# Changing an antibody Fv against a KOW domain-containing protein

The target is a KOW domain-containing protein from Tepidibacillus, or possibly one domain of it.

Target sequence: MIKEQPLLNIGEIVEILTGREKGKYGVIIGKENDRYIFIADGDKRKFDQPKRKNIRHIRATGYISKEIVDSLDKNGKVTNAKLRYVLQDYLSNRLPLDEEKGE

Starting Fv, with the heavy and light chains each numbered sequentially: VH: QVQLQESGPGLVEPSGTLSLTCAVSGGSITRDAVYTWVRQTPGTGLEWIGEIVDFFITNYNPSLKSRVTISVDKSKNQFSLKLSSVIAADTAAYYCARIHTDYSGPDYWGQGTLVTVSS VL: DIQMTQSPSSLSASVGDRVSITCRASQNVDDDLNWYQQKPGKAPKLLINAANTRQSGVPSRVSGSGSGTDFTLTISSLQSEDFATYYCQQTYDQSKTFGQGTKVEIK

Co-folded model of the target and the binder:
């Protein structure tokens, strides 16, 4: 396996690896550069106040929400309710035994 | 080939609003770049003001955040800076810039425009 | 704010000289550090990102090194086009603070 660089994509669900929010999930809504991204969860990190995170402090799940991508492409924004829905749906479908497949 | 040009009033009264526009030519405003404002004075040097990403995500210098708005007008292929409640210390040369998010291409800068806050 | 202190403030050098410019951060900034070149009457130009990654078109005689709090920009054999002012900038936190600059002048 040649090193496939993990691409961090707009609309991708990520796990936070450090700090007070360790173990929580968010959605990438913007990319500043190859090292820093903006994440939101529609709750504490609302769409209009995203958190700037170094990519070293997150783990990409590989799950890209088409609903989030479409909302950003069409409207330039996404509702906080939609962010919460997408994250809750992802986590609900990721059962303990299925977490290794959970995307 | 991408070119940036600042425009706006060169003189602003104290407590007024500094308003600048950066016109982008030779290419469109895109999601693969960050659109930035920086200012410079002989005494304080370079200061990062803020940026806009993906047409809507703004990231501002905390020292200026309460007074700064950066926005994009896609139809005019322009992005803008507004700095409210200006004071003499806001007198500076203002630059707009475009920097590719993965640094794969050259950065593009305007020529800079001097804005003076007169009292 | 994270303070960025450059040293020296200015230096005089001849074509062919090796020059080094240091940048010291008041706290750890990992390798989140850019270097810029600025010539009189011109906008800055990005030379180095992530402490040591050269931008496209930047000659190999220009290199960056360091991490944490201490960073160095080195020009191994100065050319006439290298006489300029150089700035570091941390991109670790949102203040994105620049150093005060180092002017490289012809001797």
């Amino acid at each position: 396996m040649i090193k496939e660089q993990p691409l961090l994509n707009i609309g991708e669900i990520v796990e936070i690896l450090t700090g007070r929010e360790k173990g929580k999930y968010g959605v990438i809504i913007g990319k500043e550069n190859d090292r820093y991204i903006f994440i939101a969860d529609g709750d504490k990190r609302k769409f209009d106040q995203p958190k700037r995170k170094n990519i070293r402090h997150i783990r990409a799940t590989g799950y890209i929400s088409k609903e989030i991508v479409d909302s950003l492409d069409k409207n330039g924004k996404v509702t906080n309710a939609k962010l919460r829905y997408v994250l809750q749906d992802y986590l609900s479908n990721r059962l303990p035994l299925d977490e290794e497949k959970g995307e | 080939q991408v070119q940036l040009q600042e425009s706006g009033p060169g003189l602003v009264e104290p407590s007024g609003t500094l308003s600048l526009t950066c016109a982008v030519s030779g290419g469109s405003i895109t999601r693969d770049a960050v659109y930035t404002w920086v200012r410079q004075t002989p005494g304080t040097g370079l200061e990062w003001i803020g940026e806009i990403v993906d047409f809507f995500i703004t990231n501002y210098n905390p020292s200026l955040k309460s007074r700064v708005t950066i926005s994009v007008d896609k139809s005019k292929n322009q992005f803008s800076l507004k700095l409210s409640s200006v004071i003499a210390a806001d007198t500076a040369a203002y630059y707009c810039a475009r920097i590719h998010t993965d640094y794969s291409g050259p950065d593009y800068w305007g020529q800079g425009t001097l804005v003076t806050v007169s009292s | 704010d994270i303070q960025m202190t450059q040293s020296p403030s200015s230096l005089s050098a001849s074509v062919g000289d090796r020059v080094s410019i240091t940048c010291r951060a008041s706290q750890n900034v990992d390798d989140d550090l850019n270097w810029y070149q600025q010539k009189p009457g011109k906008a800055p130009k990005l030379l180095i990102n992530a402490a040591n990654t050269r931008q496209s078109g930047v000659p190999s005689r220009v290199s960056g090194s360091g991490s944490g709090t201490d960073f160095t920009l080195t020009i191994s054999s100065l050319q006439s086009e290298d006489f300029a002012t150089y700035y570091c900038q941390q991109t670790y936190d949102q203040s994105k603070t620049f150093g005060q600059g180092t002017k490289v002048e012809i001797k």

Every structure and outcome here is a computed view of the interface, not a laboratory measurement.

## 1. Heavy position 101

If T to S at heavy position 101 were made, predicted binding would be about the same as for the starting design, our first reference. Heavy T101, in CDR-H3, rests against target E32 and forms a backbone-to-backbone hydrogen bond with target D34. Serine, one methyl group smaller, only grazes target E32, N33 and D34. A new salt bridge between light D30 and target R56 may offset the loss. The reference is unchanged.

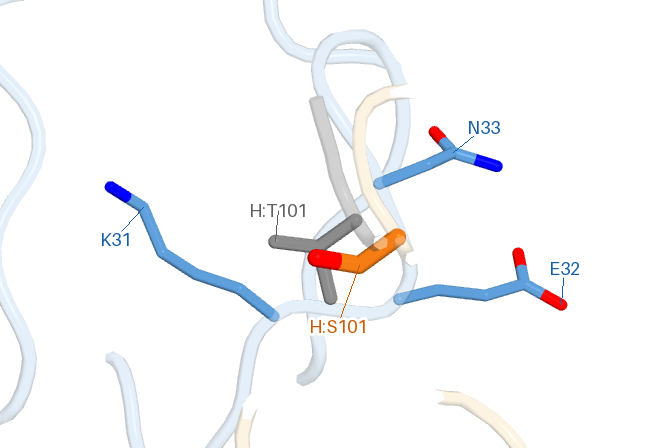
T to S at heavy position 101 beside target K31, E32 and N33, with the old side chain gray, the new one orange and target residues blue. The close-ups each come from a single predicted structure, whose polar contacts are dashed; the text goes by what most predictions agree on, which may be fewer bonds.

## 2. Heavy position 101

The predicted effect of T to L at heavy position 101 is a decrease in binding. Leucine lies against target K31, E32 and N33, and light Y92 gains a backbone hydrogen bond to target Y36. The bond to target D34 disappears, but it also did with serine, so a likelier cause is that a bulky hydrocarbon suits this polar stretch poorly. Threonine stays.

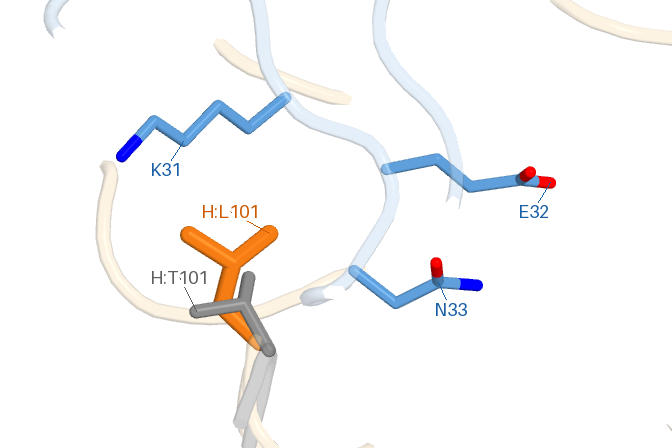
T to L at heavy position 101, with target K31, E32 and N33.

## 3. Light position 96

When K to H at light position 96 is applied, binding is expected to weaken. Light K96, in CDR-L3, forms a salt bridge with target E32 despite lying near the positive target R52. Histidine, shorter and mostly uncharged, scarcely reaches either, and light A50 loses contact with target R35. The salt bridge seems to outweigh the nearby repulsion, and lysine is kept.

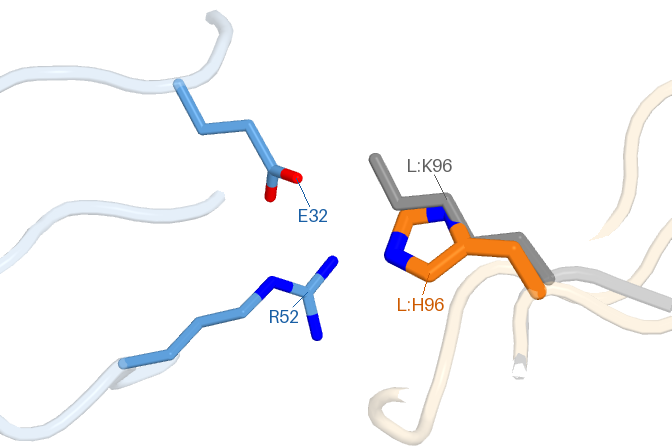
K to H at light position 96, with target E32 and R52.

## 4. Heavy position 59

If N to I at heavy position 59 were made, predicted binding would hardly move. Asparagine and isoleucine both sit against target F38 from this CDR-H2 position. An aromatic ring might seem to call for a hydrophobic partner, but supplying one here brings no evident gain. The reference keeps asparagine.

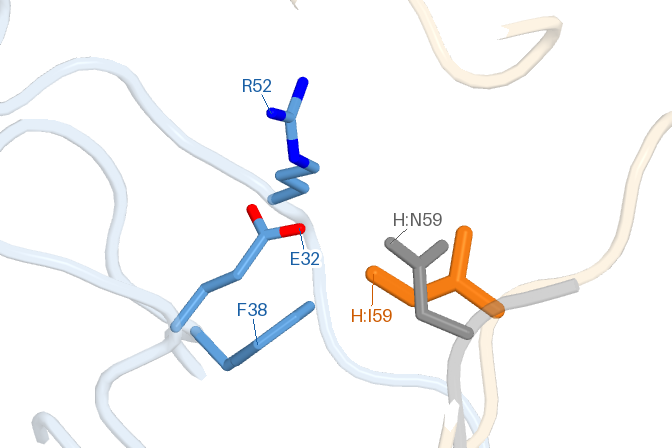
N to I at heavy position 59, with target E32, F38 and R52.

## 5. Heavy position 51

For E to D at heavy position 51, the computed result is weaker binding. Heavy E51, in CDR-H2, lies against target E32 even though both are negative. The shorter aspartate keeps the like charge nearby but loses the packing, and light A50 slips off target R35. The mutant apparently retains the cost of the pairing without its benefit, and is set aside.

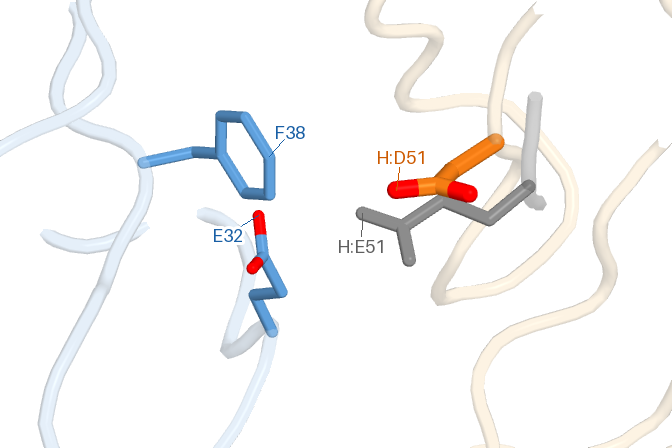
E to D at heavy position 51, with target E32 and F38.

## 6. Heavy position 56

When F to H at heavy position 56 is applied, binding is predicted to strengthen. Heavy F56, in CDR-H2, touches target F47, L72 and G76. Histidine keeps F47 and L72, trades G76 for I29, and hydrogen-bonds to the I29 backbone. Heavy V53 also gains contact with target G30 and K31, and light D30 pairs with target R56.

The likely advantage is that histidine offers both a flat ring for hydrophobic neighbors and a nitrogen for the backbone of a target strand. This mutant becomes the reference.

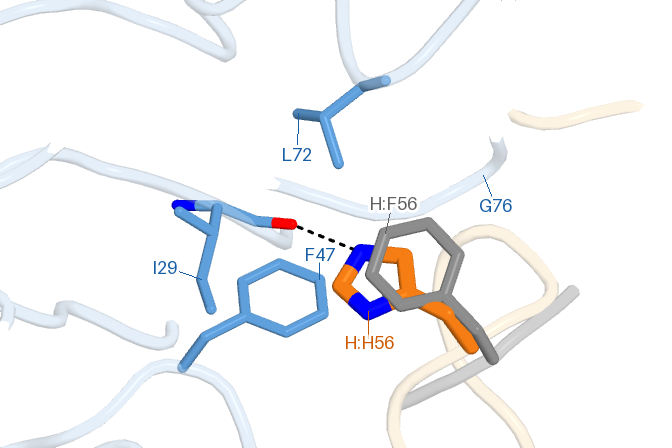
F to H at heavy position 56, with target I29, F47, L72 and G76.

## 7. Light position 32

If D to W at light position 32 were made, predicted binding would be severely compromised. Light D32, in CDR-L1, forms a salt bridge with target R35 and both touches and hydrogen-bonds to target Y36. The mutant yields no reliable bound arrangement, so its contacts cannot be read. Replacing a small acid with a large neutral ring plausibly disrupts this polar site. Aspartate stays.

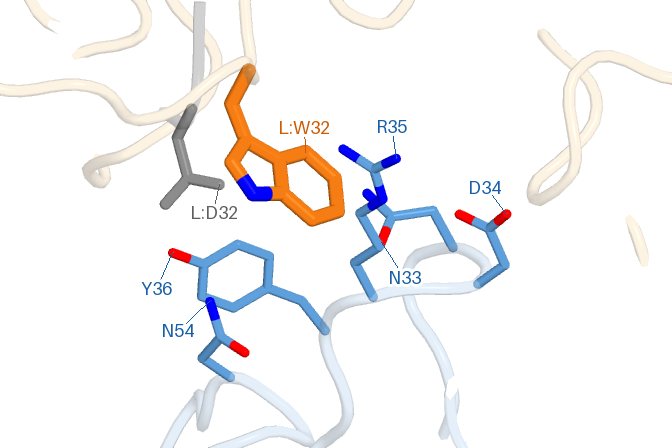
D to W at light position 32, with target N33, D34, R35, Y36 and N54.

## 8. Heavy position 57 and light position 92

The predicted effect of I to Q at heavy position 57 together with Y to R at light position 92 is a large decrease in binding. In the reference, heavy I57 nestles among target I29, F38 and P50, while light Y92 makes a backbone hydrogen bond to target R52. The mutant cannot be placed on the target with confidence. A polar amide in a hydrophobic patch could be responsible, as could an arginine near another arginine. Neither change is kept.

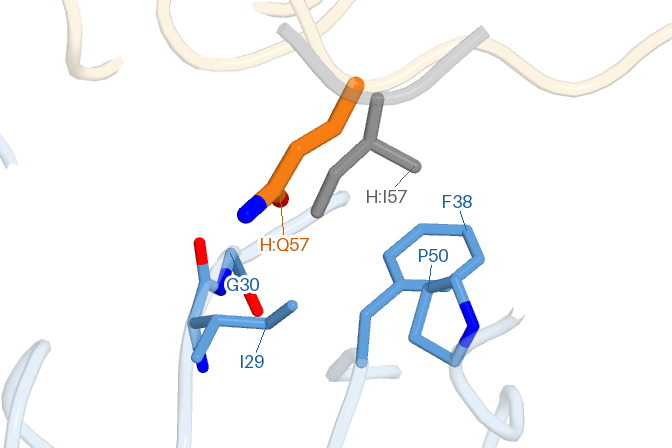
I to Q at heavy position 57, with the mutant laid onto the reference pose beside target I29, G30, F38 and P50.

## 9. Heavy positions 34 and 53

When V to A at heavy position 34 and V to A at heavy position 53 are applied, binding is expected to weaken sharply. Heavy V34, in CDR-H1, touches target E32, and heavy V53 covers target G30, K31, E32 and F38. The alanines only brush this surface. Heavy H56 also loses its hold on target I29 and L72, although heavy D54 gains a hydrogen bond to the target K31 backbone.

Removing this much bulk probably loosens the fit along the strand, though the loss cannot be assigned to either position. Both valines remain.

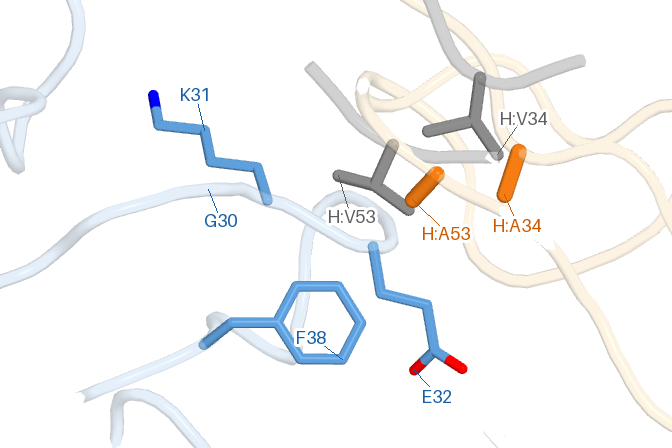
V to A at heavy positions 34 and 53, with target G30, K31, E32 and F38.

## 10. Heavy position 104

If S to D at heavy position 104 were made, modelled binding would be poorer. Neither residue makes a lasting contact with the target from this CDR-H3 position, so the contacts do not explain the result. Serine is retained.

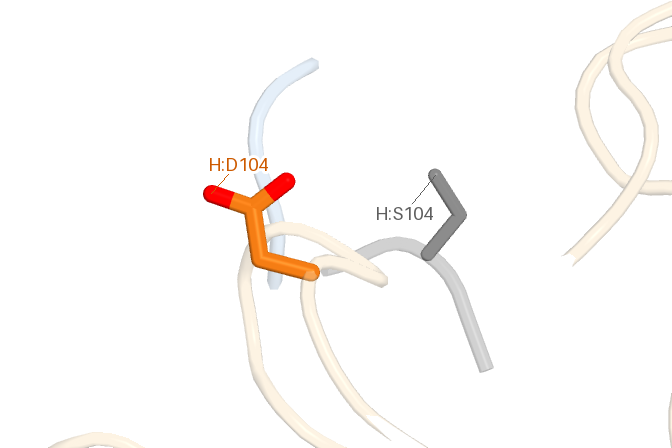
S to D at heavy position 104, with the reference laid onto the new pose and no target residue close enough to draw.

## 11. Light position 92

For Y to A at light position 92, the prediction is a decrease in binding. The backbone hydrogen bond from this CDR-L3 position to target R52 survives. Heavy I57 replaces heavy V53 against target G30, and heavy D54 bonds to the target K31 backbone. These shifts give no clear cause, though the tyrosine ring may help shape its own loop. The reference stands.

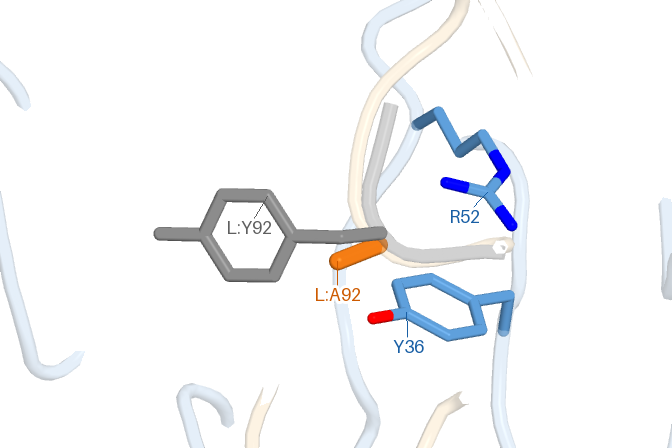
Y to A at light position 92, with target Y36 and R52.

## 12. Heavy position 51

When E to G at heavy position 51 is applied, binding is predicted to weaken. Glycine removes the like charge beside target E32, but also all sustained contact at this position, and a new contact between light Q94 and target R52 does not compensate. Aspartate and glycine both lose the packing against target E32, which suggests that glutamate's length matters. It stays.

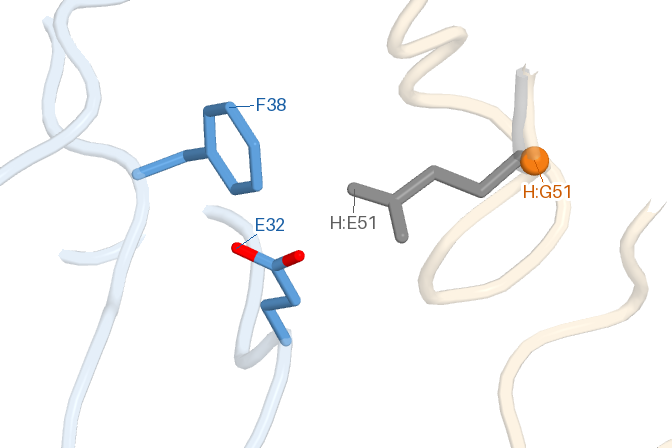
E to G at heavy position 51, with target E32 and F38.

## 13. Light positions 31 and 92

If D to E at light position 31 and Y to R at light position 92 were made, predicted binding would decline. Light D31, in CDR-L1, pairs with target R35. The longer glutamate keeps that salt bridge, lies against R35 and also pairs with target R56. Light R92 preserves the backbone bond to target R52. Heavy D54 bonds to the target K31 backbone, while heavy H56 leaves target L72.

Losing the tyrosine may outweigh the added salt bridge, but this mutant does not separate the changes. Neither is adopted.

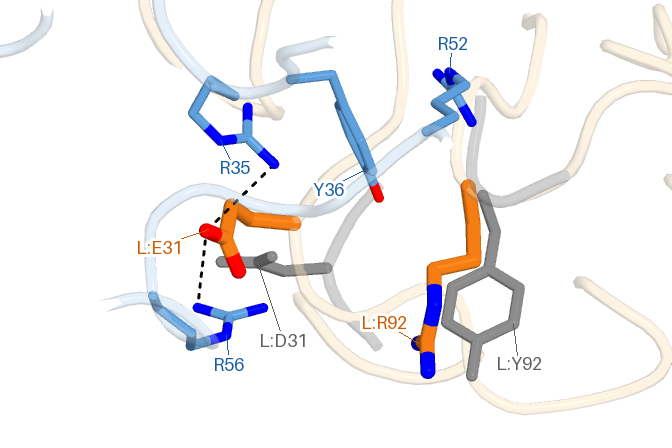
D to E at light position 31 and Y to R at light position 92, with target R35, Y36, R52 and R56.

## 14. Heavy position 34

The computed effect of V to T at heavy position 34 is a large increase in binding. Valine simply rests against target E32, whereas threonine hydrogen-bonds to its backbone. Heavy R31 gains contact with target L72, and heavy S104 makes a backbone hydrogen bond to target D34, while heavy T101 loses its packing against target E32.

Threonine has nearly the shape of valine, with a hydroxyl replacing one methyl. It probably fills the same space while satisfying a polar group on the target strand. This mutant becomes the reference.

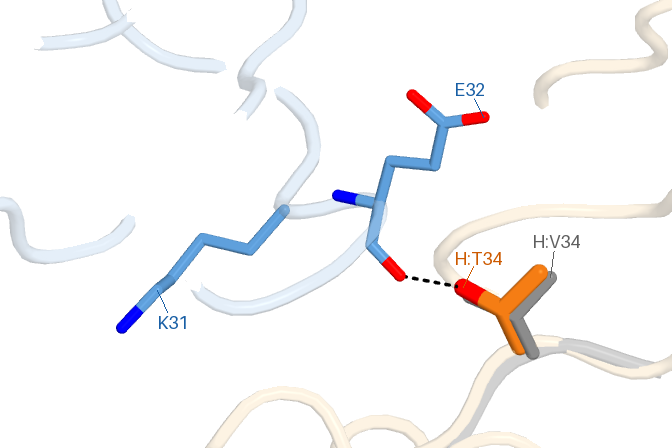
V to T at heavy position 34, with target K31 and E32.

## 15. Heavy position 104

When S to L at heavy position 104 is applied, binding is expected to weaken greatly. In the current reference, heavy S104 makes a backbone hydrogen bond to target D34 and touches target R35. Leucine presses against both charged residues but loses the bond. Since aspartate also fared worse, the position may need a small side chain. Serine stays.

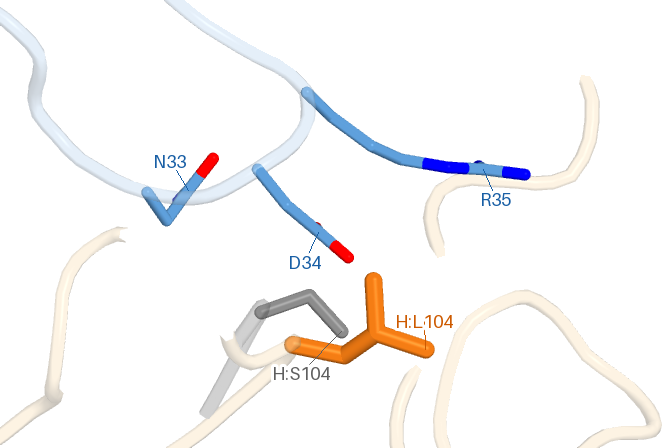
S to L at heavy position 104, with target N33, D34 and R35.

## 16. Light position 32

If D to W at light position 32 were made in the current reference, predicted binding would again be severely compromised. Tryptophan lies against target R35, Y36 and N54, but the salt bridge to R35 and the hydrogen bond to Y36 are gone. Neighboring light D31 loses its salt bridge to target R35 too. Broad packing appears to be a poor substitute for paired charges here, and aspartate is kept.

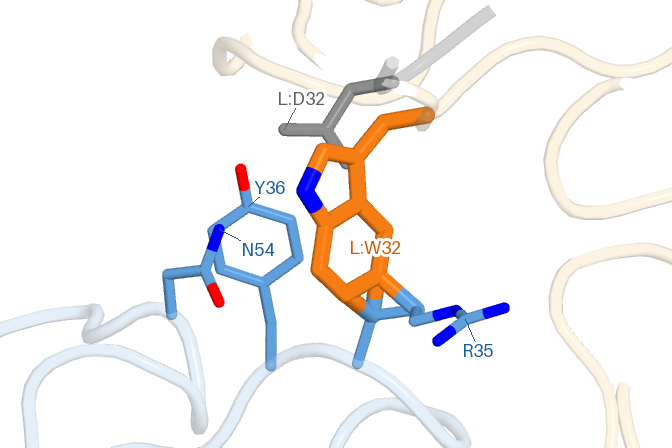
D to W at light position 32, with target R35, Y36 and N54.

## 17. Light position 92

For Y to V at light position 92, modelled binding decreases. The backbone hydrogen bond to target R52 persists, and light D32 even gains a hydrogen bond to target N54. As with alanine, the contacts leave the decline unexplained. Tyrosine remains.

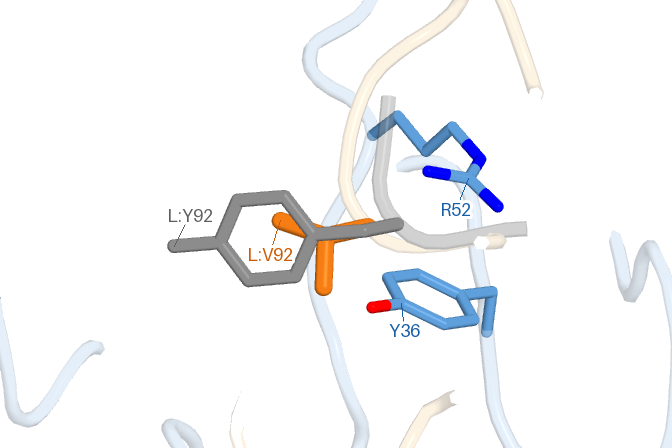
Y to V at light position 92, with target Y36 and R52.

## 18. Heavy positions 54 and 101

When D to S at heavy position 54 and T to S at heavy position 101 are applied, binding is predicted to strengthen. Heavy D54, in CDR-H2, touches target G30, whereas its serine replacement hydrogen-bonds to the target K31 backbone. Heavy S101 keeps threonine's contact with target K31 and its backbone bond to target D34. Heavy D102 gains a salt bridge to target K31 and contact with target L7, and heavy R31 reaches target I10. Heavy S104 loses its backbone bond to target D34.

The smaller side chains may let the loops settle around target K31. Serine at heavy position 101 made little difference alone, but in an earlier reference, so the gain belongs to the pair. Both changes are kept.

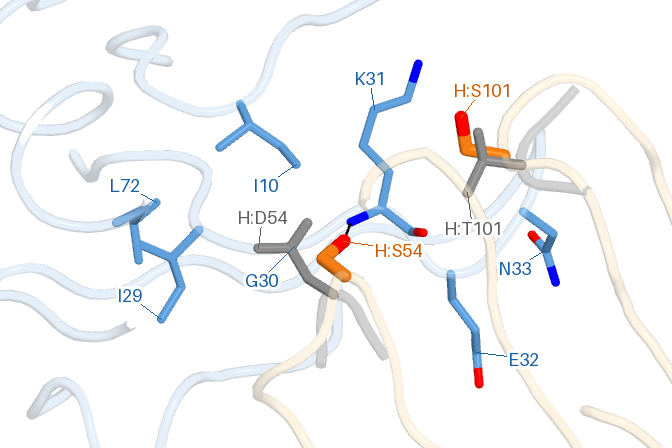
D to S at heavy position 54 and T to S at heavy position 101, with target I10, I29, G30, K31, E32, N33 and L72.

## The resulting design

The best design overall is mutant 18, which carries heavy T34, S54, H56 and S101 with an unchanged light chain. It is predicted to bind far better than the starting design, with a confidently modelled interface.

Final sequence: VH: QVQLQESGPGLVEPSGTLSLTCAVSGGSITRDATYTWVRQTPGTGLEWIGEIVSFHITNYNPSLKSRVTISVDKSKNQFSLKLSSVIAADTAAYYCARIHSDYSGPDYWGQGTLVTVSS VL: DIQMTQSPSSLSASVGDRVSITCRASQNVDDDLNWYQQKPGKAPKLLINAANTRQSGVPSRVSGSGSGTDFTLTISSLQSEDFATYYCQQTYDQSKTFGQGTKVEIK

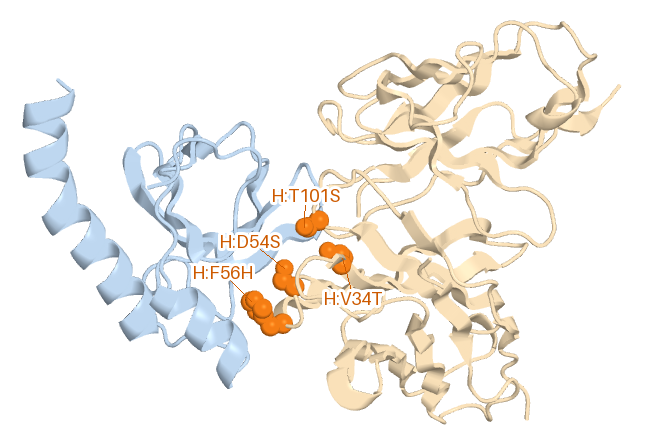
The final complex, with the target pale blue, the binder pale orange and side chains that differ from the start as orange spheres.

## What this target asks of a binder

The predictions favor compact polar side chains that hydrogen-bond to the backbone of the target strand from I29 to E32: histidine at heavy 56, threonine at heavy 34 and, tested only in a pair, serine at heavy 54. Beside them, heavy V53 and I57 provide hydrophobic cover for target F38 and its neighbors. Small residues suit heavy 101 and 104, next to the target D34 loop.

Among charged contacts, the predictions favor keeping acids at light 30, 31 and 32 for target R35 and R56, and lysine at light 96 for target E32. Heavy R31 and D102 add salt bridges to target D73 and K31, though neither was varied. Heavy E51 and light Y92 fare better than their tested replacements, even though one faces a like charge and the other bonds through its backbone.

The predictions disfavor leucine at heavy 101 or 104, aspartate at heavy 104, tryptophan at light 32, shortening heavy 51, and trimming heavy 34 and 53 together to alanine.